# Shaping a nanobody against a bacterial NUDIX hydrolase

The nanobody covers a patch of a bacterial NUDIX hydrolase built mostly from loops, where prolines and aromatic rings lie beside arginine side chains.

Target sequence: MHAQPKLTVDAVVFDGEDRLLLIKRKSAPFKGYYALPGGFVEVGETVEQAACRELMEETGVTAKKPQLVGIYSAPGRDPRGHVVSIAFLMELTKATAKAGDDAAAAEFVTDWRSKQLAFDHNKIVSDAVALRRERRK

Starting nanobody: QVQLVESGGGLVQPRGSLRLSCAASGFTFSLALMSWYRQAPGKEREMVSTILSGEAFINYSDSVKGRFTISRDNAKNTVYLHMNSLKPEDTAVYYCNAYYQFKEPWGQGTQVTVSS

The predicted pose of the binder on its target:
């Protein structure tokens, strides 16, 4: 048996006012930091399905048209262990963000550009913004 | 067993400098989230600075930005806090903290006293 990296997804969702959907972490690592909604991929689902599922579970938000932002695989990016994340830019379909009990504080954040996000999530957001601008052309 | 051992504290005059060290053992240091916290008498423990492996993540509390520098030496399993332009308000016990693989060990702390 070989040890294996874990696979997660992260979702980048903007609303119509250019606010970014974030959660606030309640536990270590990065307690108190904003983070992108996301989580582990489960056996039997695609990574796109996982992104939609985690988004709903953590925030109550639905989104569609997951577009690949990138794959984030640096071995030290997550102090919980060797975690590879696949990030998606998604289109908001219903705008009733509600904090889940486990996520605690899901919100669309206006000043997201000035926030230090958990893990490597600032890089993910930067890449997603570049992709978003390219699609608007 | 996991250990974090702080050193380098002491008494220093205002505007002076100190370097704190935290020697780590018992885990894969290069993959850990390493932090310095401090606790002044009668106050809550507060984050001072945090570093994750590589240059991707370094953070400082507002009260120390521009004066303190965190760094790590993975070959020596050691994280450092260089403290410059010290003020009496920096007087506290400084704690080393790590997070790795769902464990969050703490050191026992080292006292820093800046004379008024």
């Amino acid at each position: 048996m070989h040890a294996q990296p874990k696979l997660t997804v992260d979702a980048v969702v903007f609303d119509g006012e250019d606010r970014l959907l974030l959660i606030k972490r309640k536990s270590a690592p990065f307690k108190g930091y904003y983070a992108l909604p996301g989580g582990f991929v489960e056996v039997g689902e695609t990574v796109e399905q996982a992104a939609c599922r985690e988004l709903m579970e953590e925030t109550g938000v639905t989104a569609k048209k997951p577009q690949l932002v990138g794959i984030y695989s640096a071995p030290g990016r997550d102090p919980r262990g060797h975690v590879v994340s696949i990030a998606f830019l998604m289109e908001l379909t219903k705008a009733t963000a509600k904090a889940g009990d486990d996520a605690a504080a899901a919100e669309f954040v206006t000043d997201w550009r000035s926030k230090q996000l958990a893990f490597d999530h600032n890089k993910i957001v930067s890449d997603a913004v570049a992709l978003r601008r390219e699609r608007r052309k | 067993q996991v250990q974090l051992v702080e050193s380098g504290g002491g008494l220093v005059q205002p505007r002076g400098s100190l370097r704190l060290s935290c020697a780590a053992s018992g885990f894969t240091f290069s993959l850990a989230l390493m932090s310095w916290y401090r606790q002044a008498p009668g106050k809550e423990r507060e984050m001072v600075s945090t570093i994750l492996s590589g240059e991707a993540f370094i953070n400082y509390s507002d009260s120390v930005k521009g004066r303190f520098t965190i760094s790590r030496d993975n070959a020596k399993n050691t994280v450092y806090l260089h403290m410059n332009s010290l003020k009496p308000e920096d007087t506290a016990v400084y704690y080393c903290n790590a997070y790795y693989q769902f464990k969050e060990p703490w050191g026992q702390g080292t006292q820093v006293t800046v004379s008024s």

The structures and binding effects described here all come from computation, and none has been observed in an experiment. Numbering runs sequentially along each chain and follows no antibody scheme.

At the start, the nanobody's Leu33 in CDR1 and Leu52 in CDR2 both rest on target Phe30 and Pro79. Also in CDR2, Phe57 and Asn59 meet target Tyr33 and Gln116. CDR3 lies along target Pro79 and Arg80 through Tyr99, Gln101 and Phe102. Each step makes substitutions in the template, the best design so far, and is compared with it.

## Step 1: Leu33→Thr and Phe57→Glu

Leu33→Thr in CDR1 and Phe57→Glu in CDR2 give a large predicted loss. In the template, Leu33 packs against target Phe30 and Pro79, and Phe57 against target Phe30, Tyr33 and Gln116. The variant has no reliable docked structure. Putting polar groups in place of two hydrophobic side chains plausibly costs nonpolar contact, though the blame cannot be divided. Both substitutions are dropped.

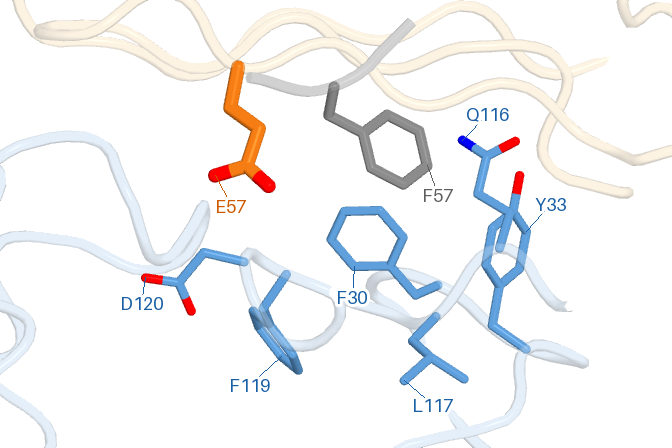
Phe57→Glu near target Phe30, Tyr33, Gln116 and Asp120, with the old side chain gray, the new one orange and target residues blue. Each close-up shows one of several predicted models, with close polar atoms joined by dashes; the discussion ignores those that don't recur across predictions.

## Step 2: Asn59→His and Tyr99→Phe

With Asn59→His in CDR2 and Tyr99→Phe in CDR3, predicted binding is essentially unchanged. His59 preserves asparagine's hydrogen bond to target Tyr33 and its contact with Gln116, and also leans on the Tyr33 ring. Phe99 touches the same target residues as tyrosine: Ala28, Pro29, Pro79 and Arg80. This suggests that the ring matters more than its hydroxyl. The template stays.

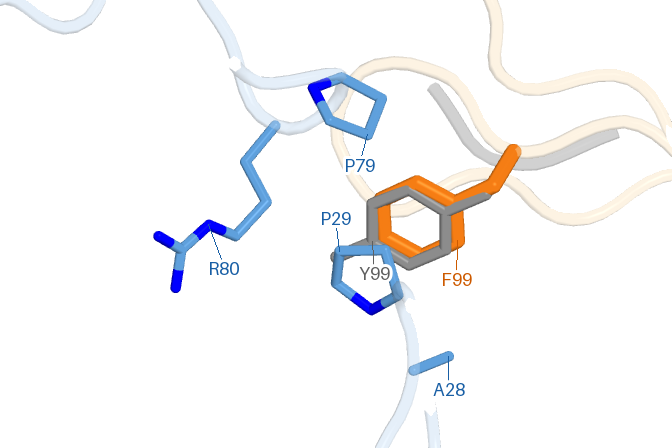
Tyr99→Phe beside target Ala28, Pro29, Pro79 and Arg80.

## Step 3: Leu52→Tyr and Ser53→Ala

The CDR2 pair Leu52→Tyr and Ser53→Ala is predicted to diminish binding. Tyr52 keeps leucine's contacts with target Phe30, Arg77 and Pro79 and adds hydrogen bonds to the backbone of target Gly76 and Asp78. Ala53 gives up serine's faint touch on Gly76. These contacts do not explain the loss, but they show that extra hydrogen bonds need not improve a design. Neither substitution is kept.

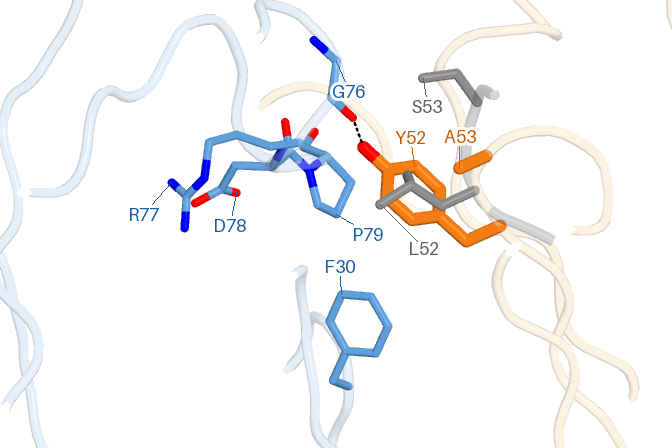
Leu52→Tyr and Ser53→Ala with target Phe30 and the loop from Gly76 to Pro79.

## Step 4: Leu33→Tyr and Phe102→Leu

Leu33→Tyr in CDR1 with Phe102→Leu in CDR3 makes the nanobody far less likely to bind, by the model. No dependable pose emerges. Tyrosine may be too bulky for leucine's place against target Phe30 and Pro79, while Leu102 lacks the flat ring that lay on target Arg80. Either could be responsible, and the template is retained.

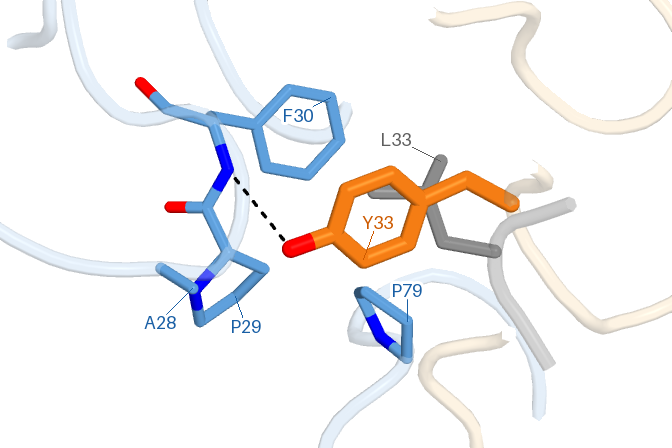
Leu33→Tyr next to target Ala28, Pro29, Phe30 and Pro79.

## Step 5: Leu52→Glu and Tyr99→Met

A large predicted loss follows Leu52→Glu in CDR2 and Tyr99→Met in CDR3. The model cannot place this variant with confidence. Glutamate might seem a partner for target Arg77, but Leu52 also covers target Phe30 and Pro79, where burying a charge would probably be costly. Methionine meanwhile removes the ring that spans target Pro29 and Pro79. Both are discarded.

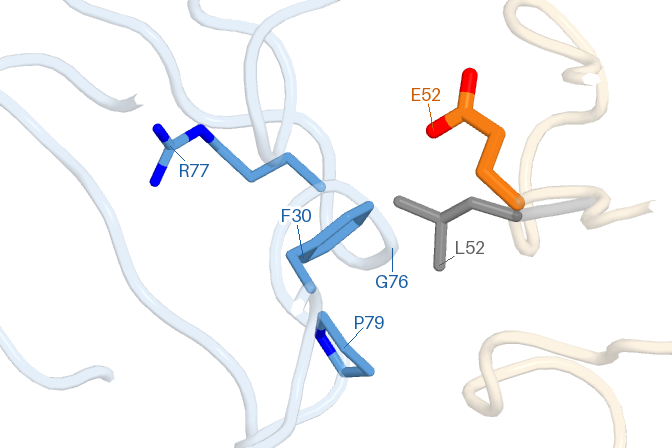
Leu52→Glu overlaid on the template's pose, near target Phe30, Gly76, Arg77 and Pro79.

## Step 6: Phe57→Val and Tyr99→Phe

Phe57→Val in CDR2, together with Tyr99→Phe in CDR3, is predicted to diminish binding. Where Phe57 packs on target Phe30, Tyr33 and Gln116, the short valine only grazes target Gln116 and Phe119. Phe99 again retains its position's contacts. Since it was part of the neutral step 2, the smaller side chain at 57 is the likelier cause. The template is unchanged.

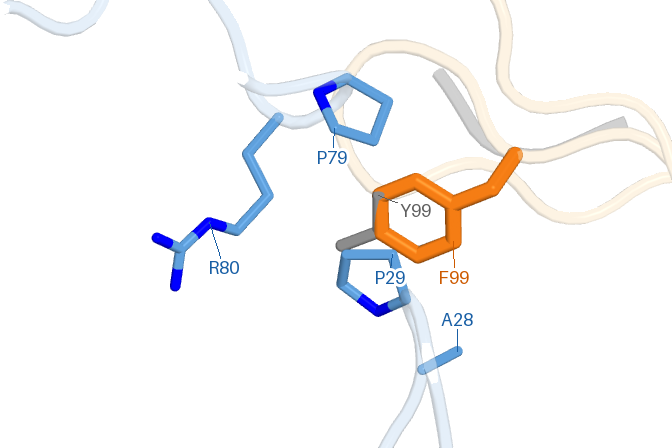
Tyr99→Phe among target Ala28, Pro29, Pro79 and Arg80.

## Step 7: Ser53→Gly and Phe102→Tyr

Ser53→Gly in CDR2 and Phe102→Tyr in CDR3 bring a predicted gain. Gly53 loses serine's slight contact with target Gly76, and Tyr102 lies on target Arg80 just as phenylalanine does. Glycine may let its loop relax, and tyrosine offers arginine a more polar ring, but no new contact accounts for the gain. This variant becomes the template.

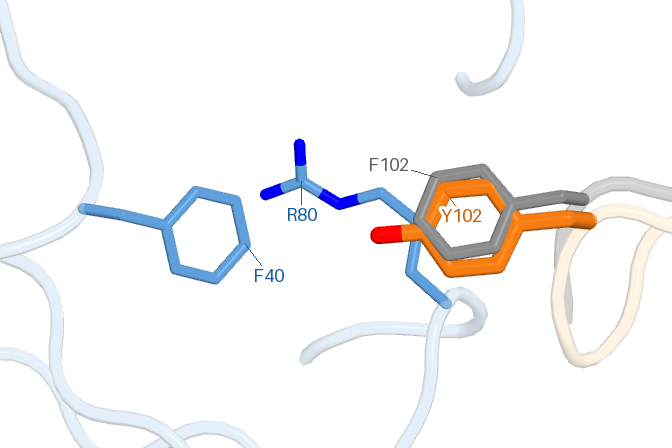
Phe102→Tyr near target Phe40 and Arg80.

## Step 8: Gly54→Val and Gln101→Lys

Gly54→Val in CDR2 and Gln101→Lys in CDR3 leave predicted binding about level. Gly54 only brushes target Gly76, and valine finds no lasting partner. Lys101 keeps the hydrogen bond to target Pro79. That bond joins the two backbones, which probably explains why another long side chain is tolerated. Neither substitution is adopted.

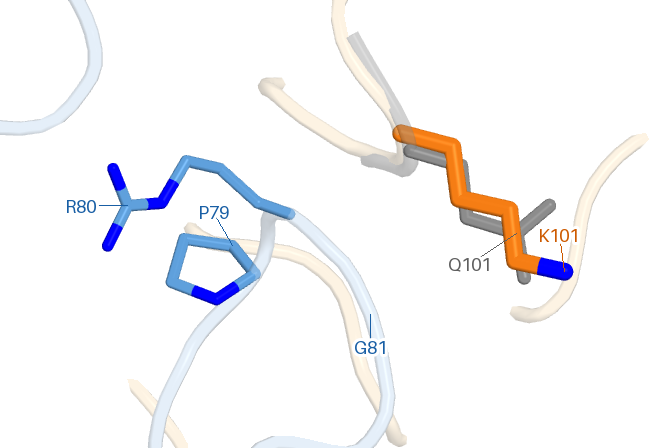
Gln101→Lys alongside target Pro79, Arg80 and Gly81.

## Step 9: Gln101→Gly and Tyr102→Phe

The CDR3 substitutions Gln101→Gly and Tyr102→Phe are predicted to diminish binding sharply. The backbone bond from 101 to target Pro79 survives, as does the ring at 102 on target Arg80, so the contacts offer no explanation. Glycine may make CDR3 too flexible, although reversing part of step 7 could also contribute. The template keeps Gln101 and Tyr102.

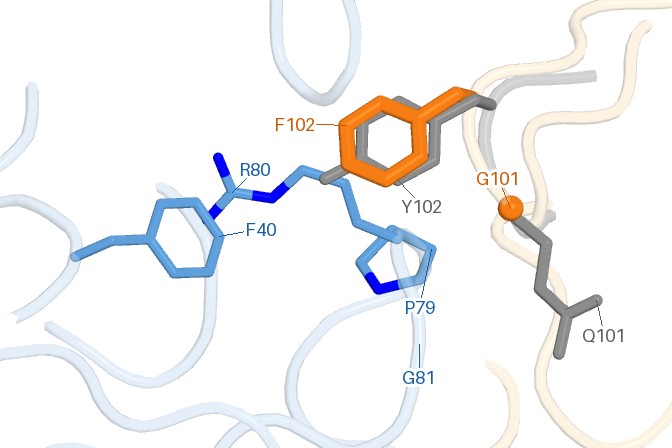
Gln101→Gly and Tyr102→Phe with target Phe40, Pro79, Arg80 and Gly81.

## Step 10: Ile58→Ala and Tyr100→Ile

For Ile58→Ala in CDR2 and Tyr100→Ile in CDR3, the model sees no appreciable difference. Before and after, position 58 just reaches target Gln116 and position 100 just reaches target Pro79. Elsewhere, the nanobody's Leu31 picks up target Pro75 and Leu52 picks up target Phe119, while Phe57 leaves target Phe30, Tyr33 and Gln116 for Asp120. These shifts may offset one another. The template stands.

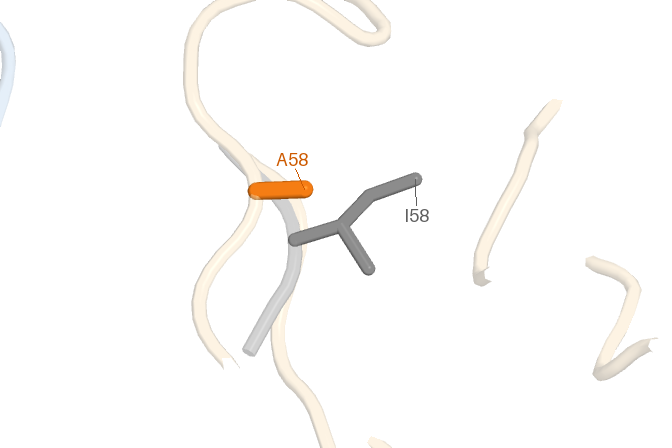
Ile58→Ala, with no target residue near enough to be drawn.

## Step 11: Phe29→Val and Ile58→Thr

Carrying Phe29→Val in CDR1 and Ile58→Thr in CDR2, the nanobody is more likely to bind, by the model. Position 29 has no steady contact with the target in either form, and Thr58 skims target Gln116 as isoleucine does. The nanobody's Leu31 now packs on target Pro75, hinting at an indirect adjustment of CDR1. That contact also appears in the neutral step 10, so it is an incomplete explanation. Both substitutions enter the template.

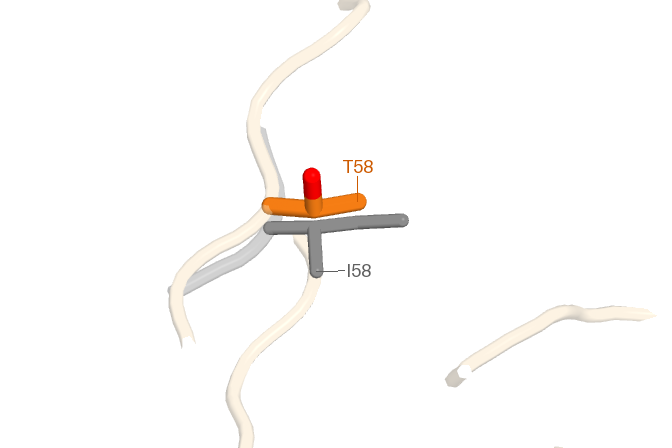
Ile58→Thr, shown without target residues because none lies close enough.

## Step 12: Leu31→Met and Tyr99→Lys

Leu31→Met in CDR1 and Tyr99→Lys in CDR3 produce a steep predicted loss. The variant settles into no trustworthy pose. Methionine alters the side chain resting on target Pro75. Lysine replaces the ring on target Ala28, Pro29, Pro79 and Arg80 with a positive charge, which Arg80 would be expected to repel. As in step 5, ring removal is a plausible but unisolated cause. Neither is carried forward.

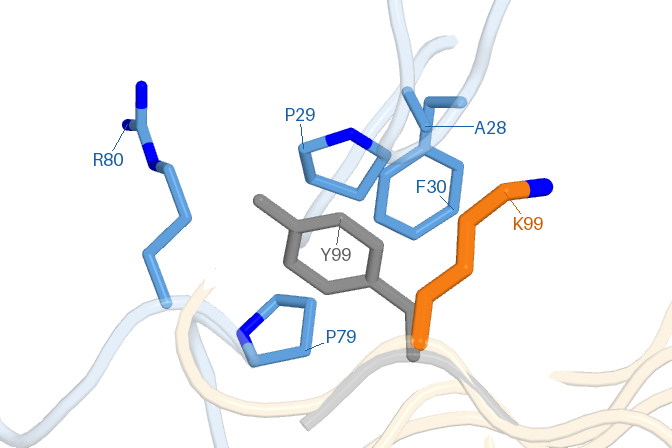
Tyr99→Lys overlaid on the template's pose, beside target Ala28, Pro29, Phe30, Pro79 and Arg80.

## Step 13: Gly54→Phe and Asn59→Met

In CDR2, Gly54→Phe and Asn59→Met make binding less likely, by the model. Phe54 reaches target Ala74, Gly76, Arg77 and Asp120, far more surface than glycine touches. Met59 packs on target Tyr33 and Gln116 but loses asparagine's hydrogen bond to Tyr33. The missing bond, or a bulky ring among charged residues, may outweigh the added packing. The template remains as it is.

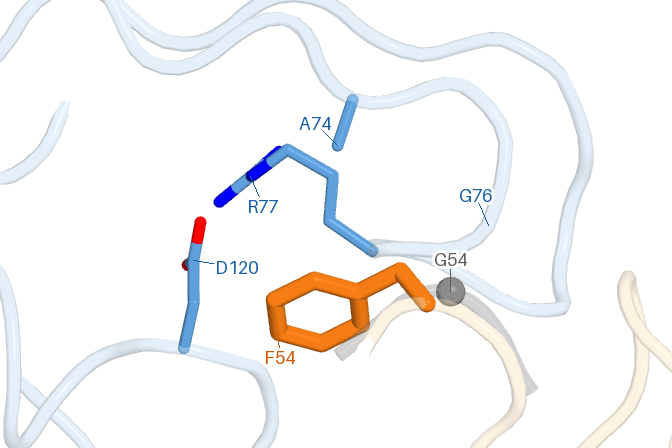
Gly54→Phe with target Ala74, Gly76, Arg77 and Asp120.

## Step 14: Gly54→Leu and Asn59→Ser

Gly54→Leu and Asn59→Ser, both in CDR2, are predicted to boost binding. Leu54 trades glycine's light touch on target Gly76 for packing on Pro75, a good match of nonpolar surfaces. Ser59 maintains the hydrogen bond to target Tyr33 and contacts Gln116.

The neighbors shift too. The nanobody's Glu55 now packs on target Ala74 and forms a salt bridge with Lys123 on a target helix, while Phe57 moves from target Phe30, Tyr33 and Gln116 to Asp120. The gain may come from this resettling of the whole loop and cannot be credited to one substitution. The variant becomes the template.

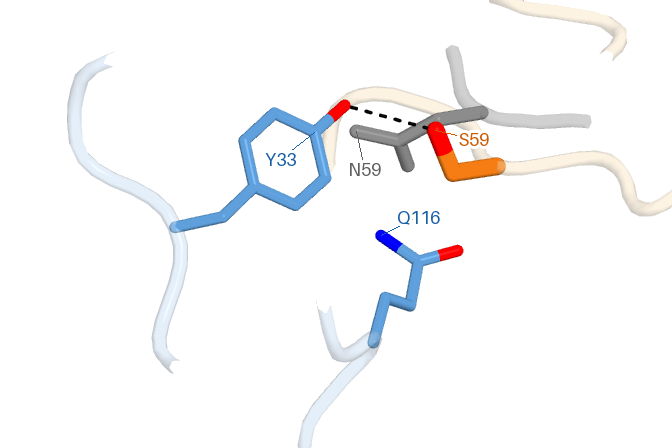
Asn59→Ser beside target Tyr33 and Gln116.

## Step 15: Ser30→Ala and Glu55→His

Ser30→Ala in CDR1 and Glu55→His in CDR2 result in a predicted loss. Position 30 changes little, going from faint contact with target Pro75 and Gly76 to Gly76 alone. His55 loses the salt bridge to target Lys123 and only grazes Ala74. It also removes a negative charge near target Asp120, but that relief apparently does not compensate. Both substitutions are dropped.

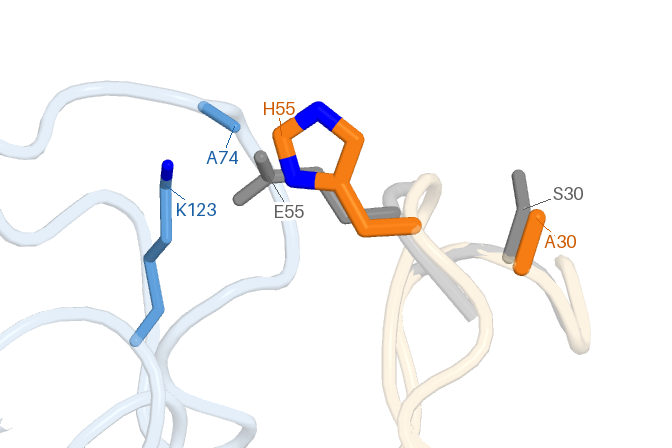
Glu55→His and Ser30→Ala, with target Ala74 and Lys123.

## The final design

The best design is the template from step 14, with a confidently modelled interface and a large predicted gain over the start. It carries Phe29→Val, Ser53→Gly, Gly54→Leu, Ile58→Thr, Asn59→Ser and Phe102→Tyr.

Final nanobody: QVQLVESGGGLVQPRGSLRLSCAASGFTVSLALMSWYRQAPGKEREMVSTILGLEAFTSYSDSVKGRFTISRDNAKNTVYLHMNSLKPEDTAVYYCNAYYQYKEPWGQGTQVTVSS

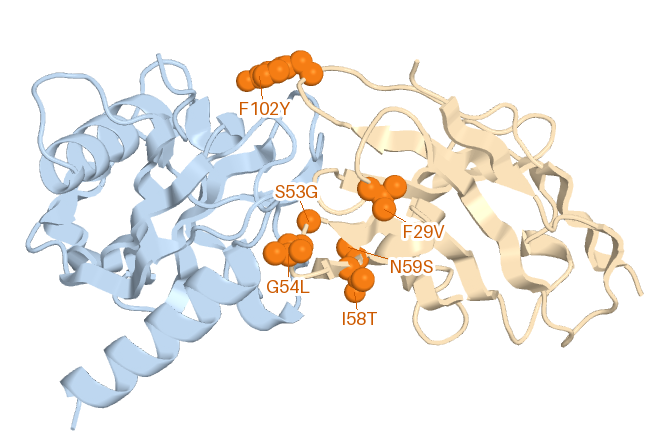
The whole final complex, with the target pale blue, the nanobody pale orange and side chains that differ from the start as orange spheres.

## What this target wants from a binder

The predictions favor nonpolar cover for the target's prolines and Phe30. Leucines at nanobody positions 33 and 52 share target Phe30 and Pro79, and those at 31 and 54 cover target Pro75. CDR3 does best with an aromatic ring at 99 across target Pro29, Pro79 and Arg80, and with tyrosine at 102 on Arg80. Glutamine or lysine at 101 supports the backbone bond to target Pro79.

In CDR2, the model prefers an acidic residue at 55 for target Lys123, and a hydrogen-bonding side chain such as serine at 59 for target Tyr33. It also favors keeping the large Phe57, which ends up against target Asp120 and Lys123. Next to these, the backbone of framework Tyr60 bonds to target Gln116.

The predictions argue against charges at 52, 57 or 99, threonine or tyrosine at 33, shrinking 57, removing the rings at 99 or 102, and glycine at 101. Because every substitution is tested with a partner, these preferences remain inferences about individual positions.